# A nanobody against the helical face of a DUF3572 protein

The starting design was a 116-residue nanobody modelled against a DUF3572 domain-containing protein from Sphingomonadaceae, with its CDRs lying across a largely helical surface. All structures and binding changes described here were computational predictions rather than experimental observations.

Target: MRPSVTNNDPSELALRALVWTLAEPERALRLLDVTGLTPSDLRARASDPAVLSATLAFLLAHEPDLIACADGLDVRPEDLARAHAALDGPTDTGDYA

Starting nanobody: EVQLVESGGGLVQAGGSLRLSCAASGSISNALVVGWYRQAPGKQRVVVASIINEDNINYSNSVKGRFTISRDNAKNTVYLQMNSLKPEDTAVYYCWLVDLSIKQYWGQGTQVTVSS

Co-folded model of the target and the binder:
């Protein structure tokens, strides 16, 4: 049984954004090019916070895509930014060391 | 190339249930994403439910708790169980698949009409 989940759950929202990104051919290919992810990475690690954070970072870096994604998911662009911040915060890259 | 054929649509009263099926012409076991979109009259096609791989299931907020997506790899079939249907669920429902080459495939659509 899954716990209660909202549209604002960072991982759930990021997964929806990934699905949205993959639905258009050119956008999907740009995601892979910009992030360095391969189709095998997506297959193996789609739920990995690093992959989800990279997906949101890709959208945040491209305002037209960010706005279009927010509209397509019926959320606000700031909801996507908040999800990215939540997924990126507990990294071991030393951003908060 | 993969061909997707939807079935199971129809007319149903509000509060009722329908189960949509999507038969694929080839194996879906290696698909990156399988999912369902819908398009209501005059609106854009939007995601309803998706499975990324086997363990990443997502629903739009409007159907969460009422719809269940599933897949049967042995039958190369994707399902959408729709319970507690509402008039706003009226739409053409499309099966959708993304393969490992990041190519998108779409079914022809099946009409679901929910009367009040």
């Amino acid at each position: 049984m899954r716990p209660s989940v909202t549209n604002n759950d960072p991982s759930e929202l990021a997964l929806r954004a990934l699905v949205w990104t993959l639905a258009e051919p050119e956008r999907a290919l740009r995601l892979l090019d910009v992030t360095g992810l391969t189709p095998s990475d997506l297959r193996a690690r789609a739920s990995d916070p690093a992959v989800l954070s990279a997906t949101l970072a890709f959208l945040l870096a491209h305002e037209p895509d960010l706005i279009a994604c927010a509209d397509g998911l019926d959320v606000r662009p700031e909801d996507l930014a908040r999800a990215h911040a939540a997924l990126d915060g507990p990294t071991d890259t030393g951003d908060y060391a | 190339e993969v061909q997707l054929v939807e079935s199971g649509g129809g007319l149903v009263q509000a509060g009722g249930s329908l189960r949509l099926s999507c038969a694929a012409s080839g194996s879906i076991s290696n698909a990156l994403v399988v999912g369902w979109y819908r398009q209501a009259p005059g609106k854009q096609r939007v995601v309803v439910a998706s499975i990324i791989n086997e363990d990443n299931i997502n629903y739009s907020n409007s159907v969460k708790g009422r719809f269940t997506i599933s897949r049967d790899n042995a039958k190369n079939t994707v399902y959408l169980q729709m319970n507690s249907l509402k008039p706003e669920d009226t739409a053409v429902y499309y099966c959708w698949l993304v393969d490992l080459s990041i190519k998108q495939y779409w079914g022809q659509g099946t009409q679901v009409t929910v009367s009040s």

Numbering runs sequentially along each chain, without an antibody numbering scheme. In CDR1, Asn30 and Leu32 met the target's Arg43. CDR2 lay along target residues Leu15, Arg16, Leu18, Val19 and Ala46, and also reached Arg43. CDR3 covered a stretch including the target's Ala23, Pro25 and Pro39, while framework Lys64 formed a salt bridge with target Glu12.

## CDR2 and CDR1 around the target's arginines

The first mutation, N58D, replaced a CDR2 asparagine that packed against the target's Leu15 and Arg16. The resulting nanobody was predicted to bind more loosely than the start and was dropped. Asp58 formed a salt bridge with Arg16 but left Leu15. The ion pair may not have repaid the cost of partly stripping water from a carboxylate.

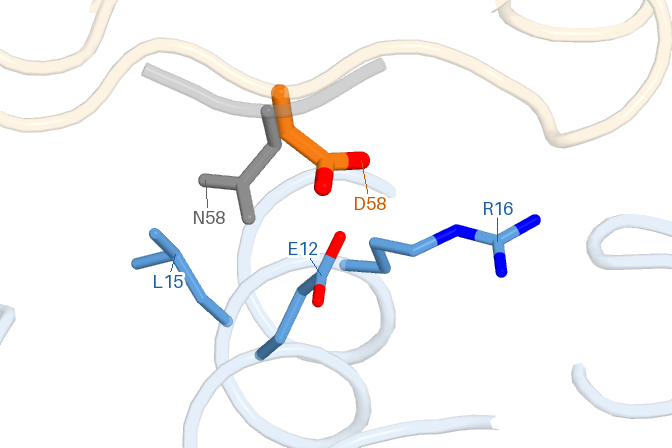
N58D beside target Glu12, Leu15 and Arg16, with the old side chain in gray, the new one in orange and target residues in blue. Throughout, dashed lines are the polar contacts of just the one model drawn; the description keeps to bonds found in a majority of the models.

L32E changed the binder's Leu32, which rested against target Leu22, Leu42 and Arg43. Predicted binding went down, so leucine stayed. Glu32 gained a salt bridge and a hydrogen bond to Arg43 but lost both target leucines, and binder Ile52 came away from target Ala46. This spot probably needed hydrophobic coverage more than a complementary charge.

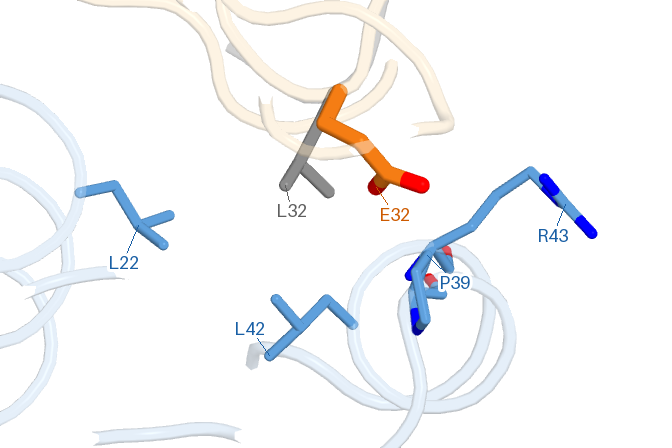
L32E with target Leu22, Pro39, Leu42 and Arg43.

I57R altered a CDR2 residue with no steady target contact. This variant performed better than the start in the model and became the best design so far. Arg57 made no lasting contact either, although neighboring Asn56 gained a hydrogen bond to target Ser47. Any benefit was presumably indirect, perhaps through the loop's position.

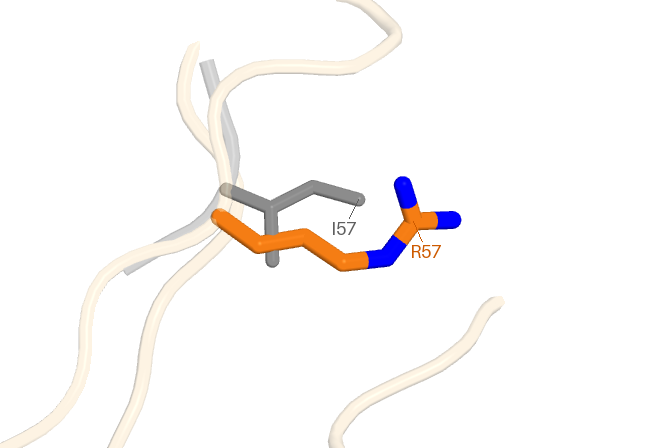
I57R, with no target residue near enough to draw.

N53G removed a CDR2 side chain that packed against target Arg43 and hydrogen-bonded to the backbone of Leu42 and Arg43. The computed result was tighter binding, and Gly53 was carried forward with Arg57. Glycine only grazed Arg43, but binder Glu54 now formed a salt bridge with it, even as framework Arg71 brought a like charge nearby. Binder Asn56 traded its bond to Ser47 for packing on Leu15. Removing the side chain may have let the loop settle more comfortably around Arg43.

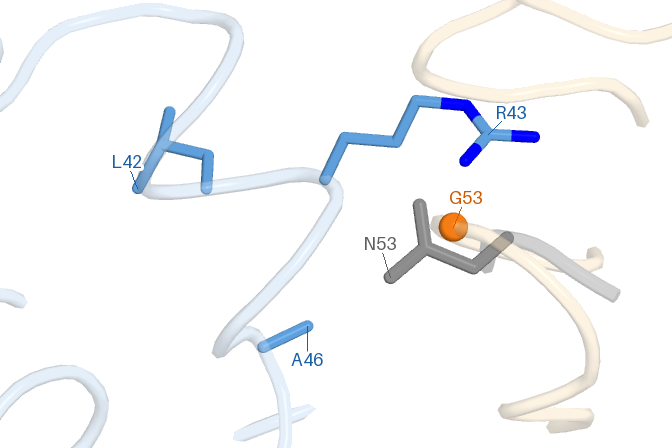
N53G with target Leu42, Arg43 and Ala46.

## CDR3 and the CDR2 surface

G53I, W96I, L100I and I102L came together. Besides the glycine, they replaced CDR3 residues Trp96 (on target Val19 and Ala23), Leu100 (on Pro39 and Arg43) and Ile102 (on Leu29, Leu32 and Pro39). Engineered into the best design so far, the set loosened predicted binding greatly and was discarded. Ile96 lost Val19, Ile100 lost Pro39, and Leu102 shifted from Leu29 toward Leu22 and Leu42. Ile53 reached target Ala46, and Glu54's salt bridge disappeared. Side-chain shape probably mattered as well as hydrophobicity, though no single mutation could be blamed.

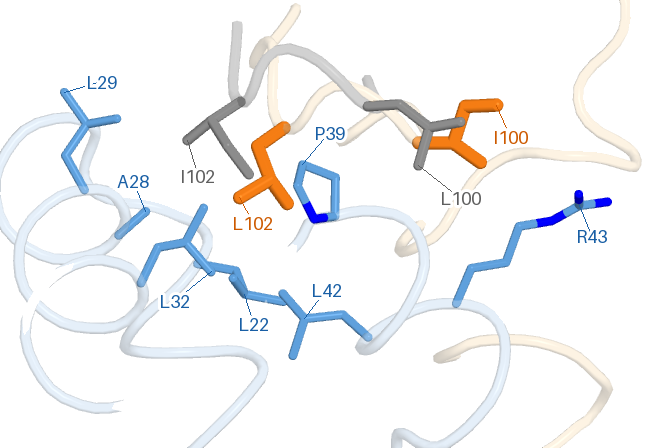
I102L and L100I among target Leu22, Leu29, Leu32, Pro39, Leu42 and Arg43.

N56L replaced the CDR2 asparagine lying on target Leu15. The resulting nanobody was predicted to bind about as tightly as the best design so far, and Asn56 stayed. Leucine reached Ala46 and Ser47 as well as Leu15, but the broader contact brought no clear gain.

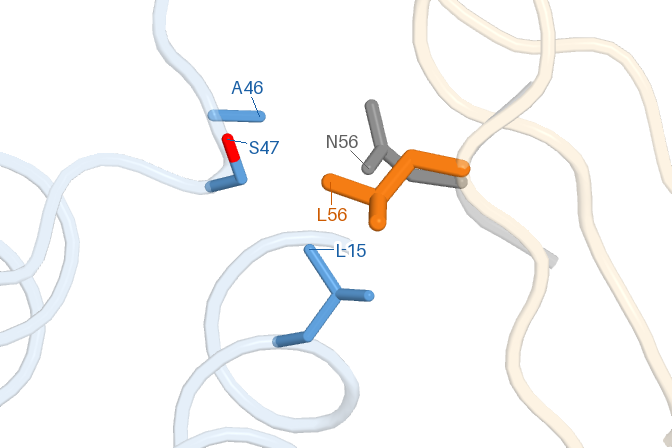
N56L with target Leu15, Ala46 and Ser47.

The next design combined S50D, R57K, Y59E and L100G. Ser50, Arg57 and Tyr59 only brushed the target's Val19, Leu15 and Arg16, respectively, whereas Leu100 packed on Pro39 and Arg43. Modelled binding went down, and none was kept. Asp50 pressed a charge against Val19, Lys57 and Glu59 had no steady partners, and Gly100 scarcely reached Pro39. Glu54's salt bridge was also lost. Either the charge on a hydrophobic surface or the missing leucine could have contributed.

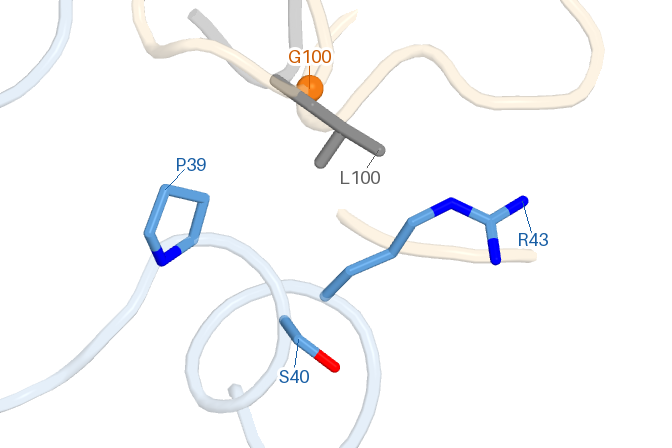
L100G with target Pro39, Ser40 and Arg43.

G53A added just a methyl group where glycine skimmed target Arg43. The variant performed worse than the best design so far in the prediction, so glycine remained. Ala53 packed against Arg43, with no other contact changes. Since asparagine had also fared worse, the loop probably needed either the space or the backbone angles that glycine allows.

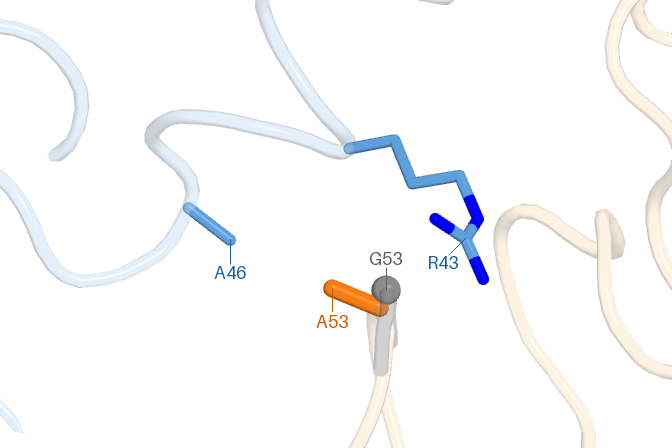
G53A with target Arg43 and Ala46.

## Backbone contacts and the edges of the site

S29A changed a CDR1 serine whose backbone hydrogen-bonded to target Arg43. Computed binding was essentially unaltered, and the mutation was not adopted. Ala29 made the same bond, which did not require the serine hydroxyl.

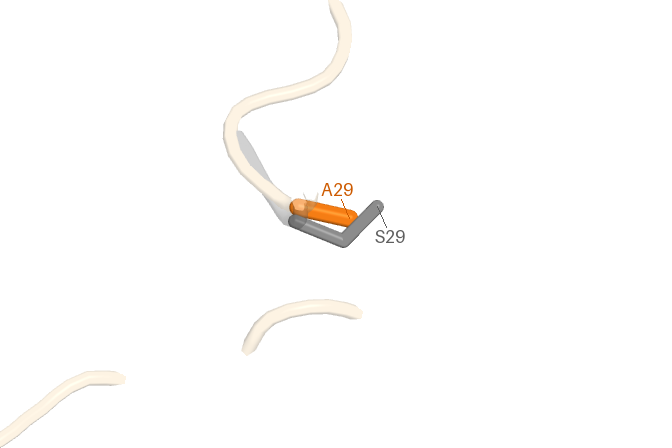
S29A, with no target residue within drawing range.

S29G, S50R, N58R and I102L were then combined. Ser29 had its backbone bond to target Arg43, Ser50 grazed Val19, Asn58 rested on Arg16, and Ile102 lay on the target's Leu29, Leu32 and Pro39. Together the mutations loosened predicted binding greatly and were rejected. The model could not place this nanobody reliably, so its contacts could not be interpreted. Introducing arginines near Val19 and the positively charged Arg16 was one plausible cause.

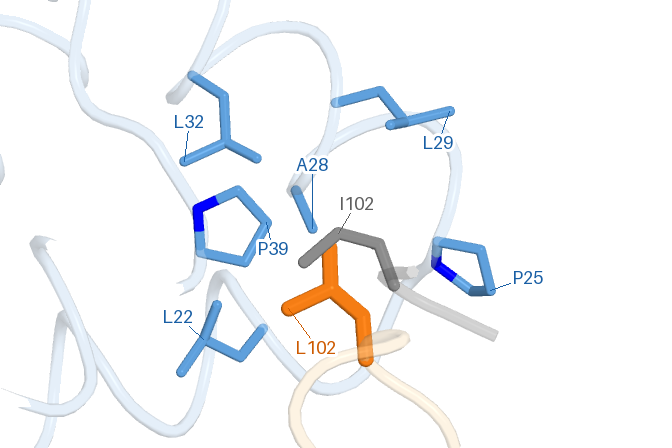
I102L with target Leu22, Pro25, Ala28, Leu29, Leu32 and Pro39.

Y59A removed the ring from a CDR2 tyrosine that made only glancing contact with target Arg16. The resulting binder was predicted to be about as tight as the best design so far, which kept its tyrosine. Ala59 brushed Arg16 similarly, suggesting that the ring contributed little.

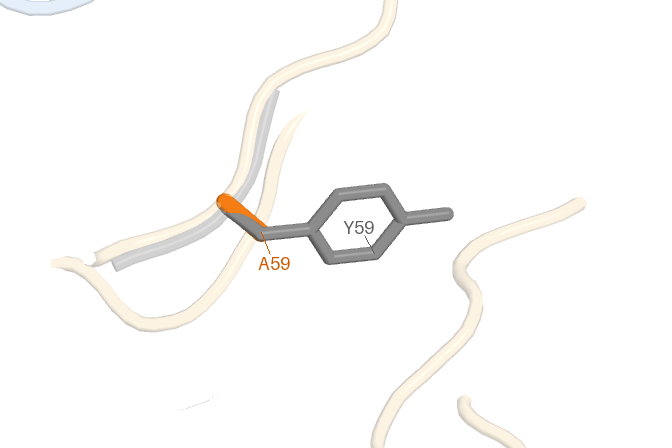
Y59A, with no target residue close enough to show.

N30D, A31V, N58G and Q104N spanned all three CDRs. Asn30 and Ala31 bonded to target Arg43 through their backbones, and Asn58 packed on Arg16. Gln104 lay against Ala23 and Pro25 and hydrogen-bonded to the backbone of Leu22 and Ala23. With these mutations, predicted binding went up, and all four were carried forward. Val31 kept its backbone bond, Asp30 only grazed Arg43, and Gly58 had no steady contact. Asn104 retained the packing without the hydrogen bonds, while binder Ser50 settled onto Val19. These contacts did not readily explain the gain, which could be credited only to the set.

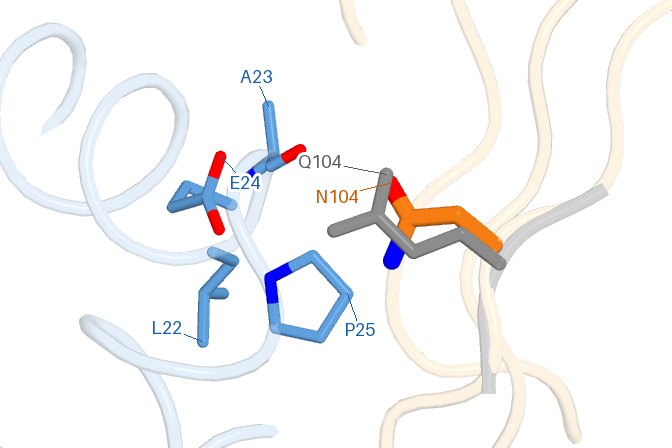
Q104N with target Leu22, Ala23, Glu24 and Pro25.

V31A reversed one of those mutations, at a residue bonded to target Arg43 through its backbone. The variant performed on par with the best design so far in the model, and Val31 stayed. Alanine kept the bond, so valine was unlikely to have driven the preceding gain.

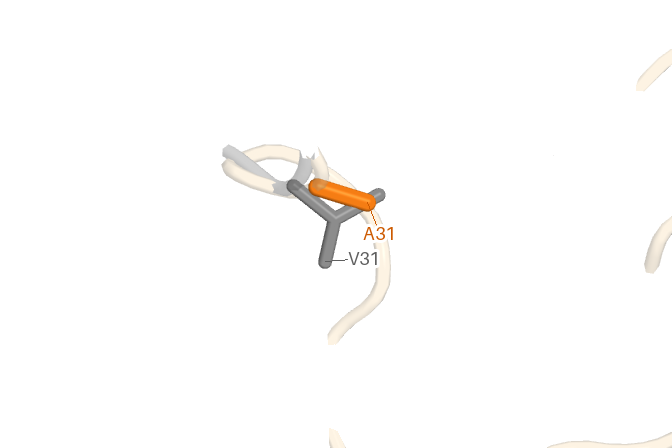
V31A, with no target residue near enough to appear.

## CDR2 along the Leu15 to Val19 helix

D30N, S50Q, N56L and L100Q were made together. Asp30 skimmed target Arg43, Ser50 packed on Val19, Asn56 on Leu15, and Leu100 on Pro39 and Arg43. The computed result was weaker binding, and the set was dropped. Asn30 and Gln50 kept similar contacts and Leu56 again reached Ala46 and Ser47, but Gln100 only brushed Pro39, Ser40 and Arg43. N56L had been neutral alone on an earlier design, so lost packing at position 100 or crowding at 50 seemed likelier causes.

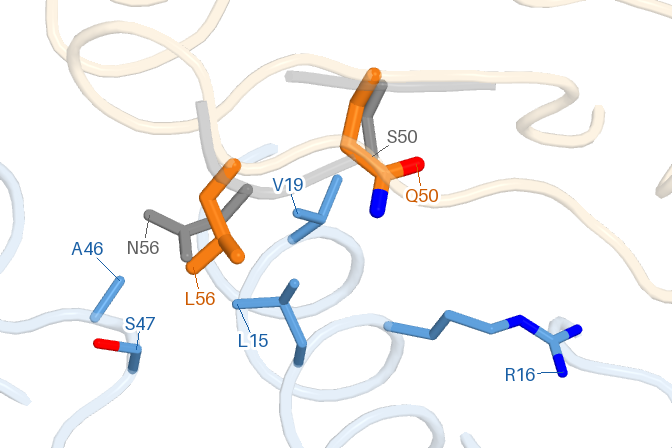
N56L and S50Q with target Leu15, Arg16, Val19, Ala46 and Ser47.

Y59D replaced Tyr59, whose backbone by now hydrogen-bonded to target Arg16. The mutation loosened predicted binding and was not kept. Asp59 preserved that bond and formed no salt bridge, so the contacts left the loss unexplained. Since alanine had been tolerated earlier, the charge or a change in backbone preference may have been responsible.

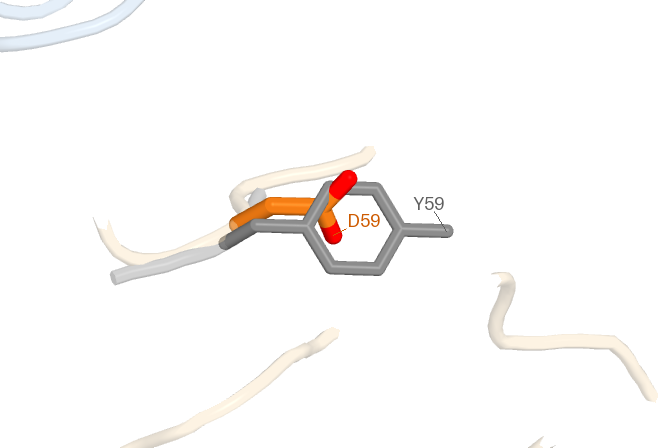
Y59D, with no target residue in drawing range.

Another design carried S29N, I52T, G53A and Y59R. Ser29 and Tyr59 made backbone bonds to target Arg43 and Arg16, Gly53 grazed Arg43, and Ile52 packed on Leu15, Leu18, Val19 and Ala46. The resulting nanobody was predicted to bind more loosely than the best design so far and was discarded. Asn29 and Arg59 kept their bonds, and Ala53 packed on Arg43, but Thr52 only brushed Leu15 and Ala46. Binder Asp30 gained a salt bridge to Arg43 while Val31 lost its bond there. Both the lost isoleucine packing and G53A, already unfavorable alone, may have contributed.

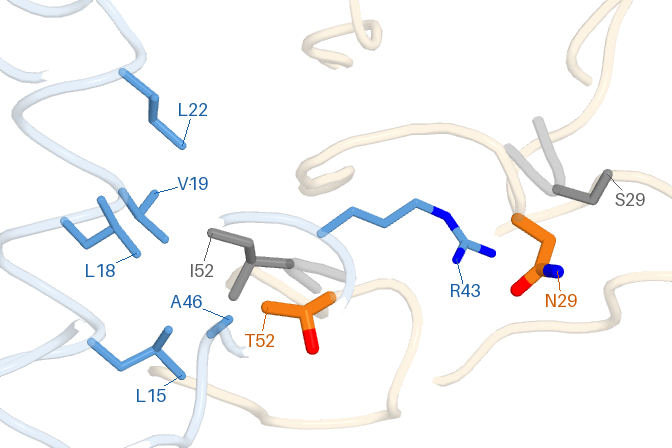
I52T and S29N with target Leu15, Leu18, Val19, Leu22, Arg43 and Ala46.

## What the predictions favored at this interface

The best design overall carried N30D, A31V, N53G, I57R, N58G and Q104N. It was predicted to bind far better than the start, with a confidently modelled interface.

Final nanobody: EVQLVESGGGLVQAGGSLRLSCAASGSISDVLVVGWYRQAPGKQRVVVASIIGEDNRGYSNSVKGRFTISRDNAKNTVYLQMNSLKPEDTAVYYCWLVDLSIKNYWGQGTQVTVSS

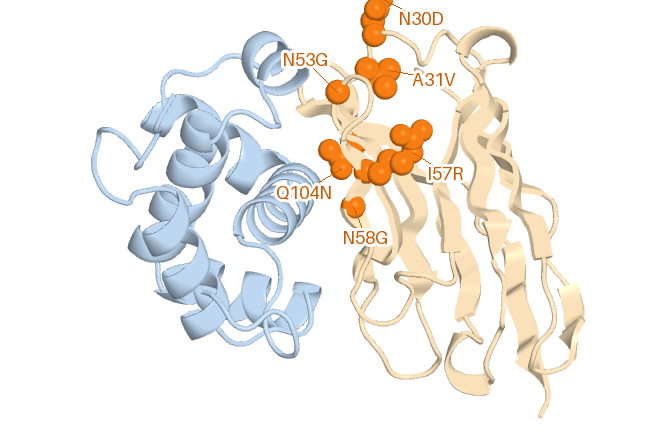
The final complex, with the target in pale blue, the binder in pale orange and side chains that differ from the start as orange spheres.

The predictions favored a well-fitted hydrophobic core. Binder Leu32 covered target Leu22 and Leu42, Ile52 covered Leu15, Leu18, Val19 and Ala46, and Trp96 lay on Val19 and Ala23. Binder Leu100 and Ile102 shared target Pro39, with Ile102 also reaching the target's Leu29 and Leu32. Of these binder residues, only Leu32 was tested alone, but every design that altered any of them fared worse.

Around that core, the model preferred glycine at binder position 53, arginine over isoleucine at 57 and, more tentatively, a small serine at 50. Positions 29 and 31 held target Arg43 through their backbones and accepted alanine, while 56 tolerated asparagine or leucine. Binder Asn104 packed on target Ala23 and Pro25, and framework Lys64 and Gln44 paired with target Glu12 and Asp71.

The predictions argued against adding a side chain at 53, placing aspartate at 58 or 59, or trading hydrophobic packing for a salt bridge to the target's arginines.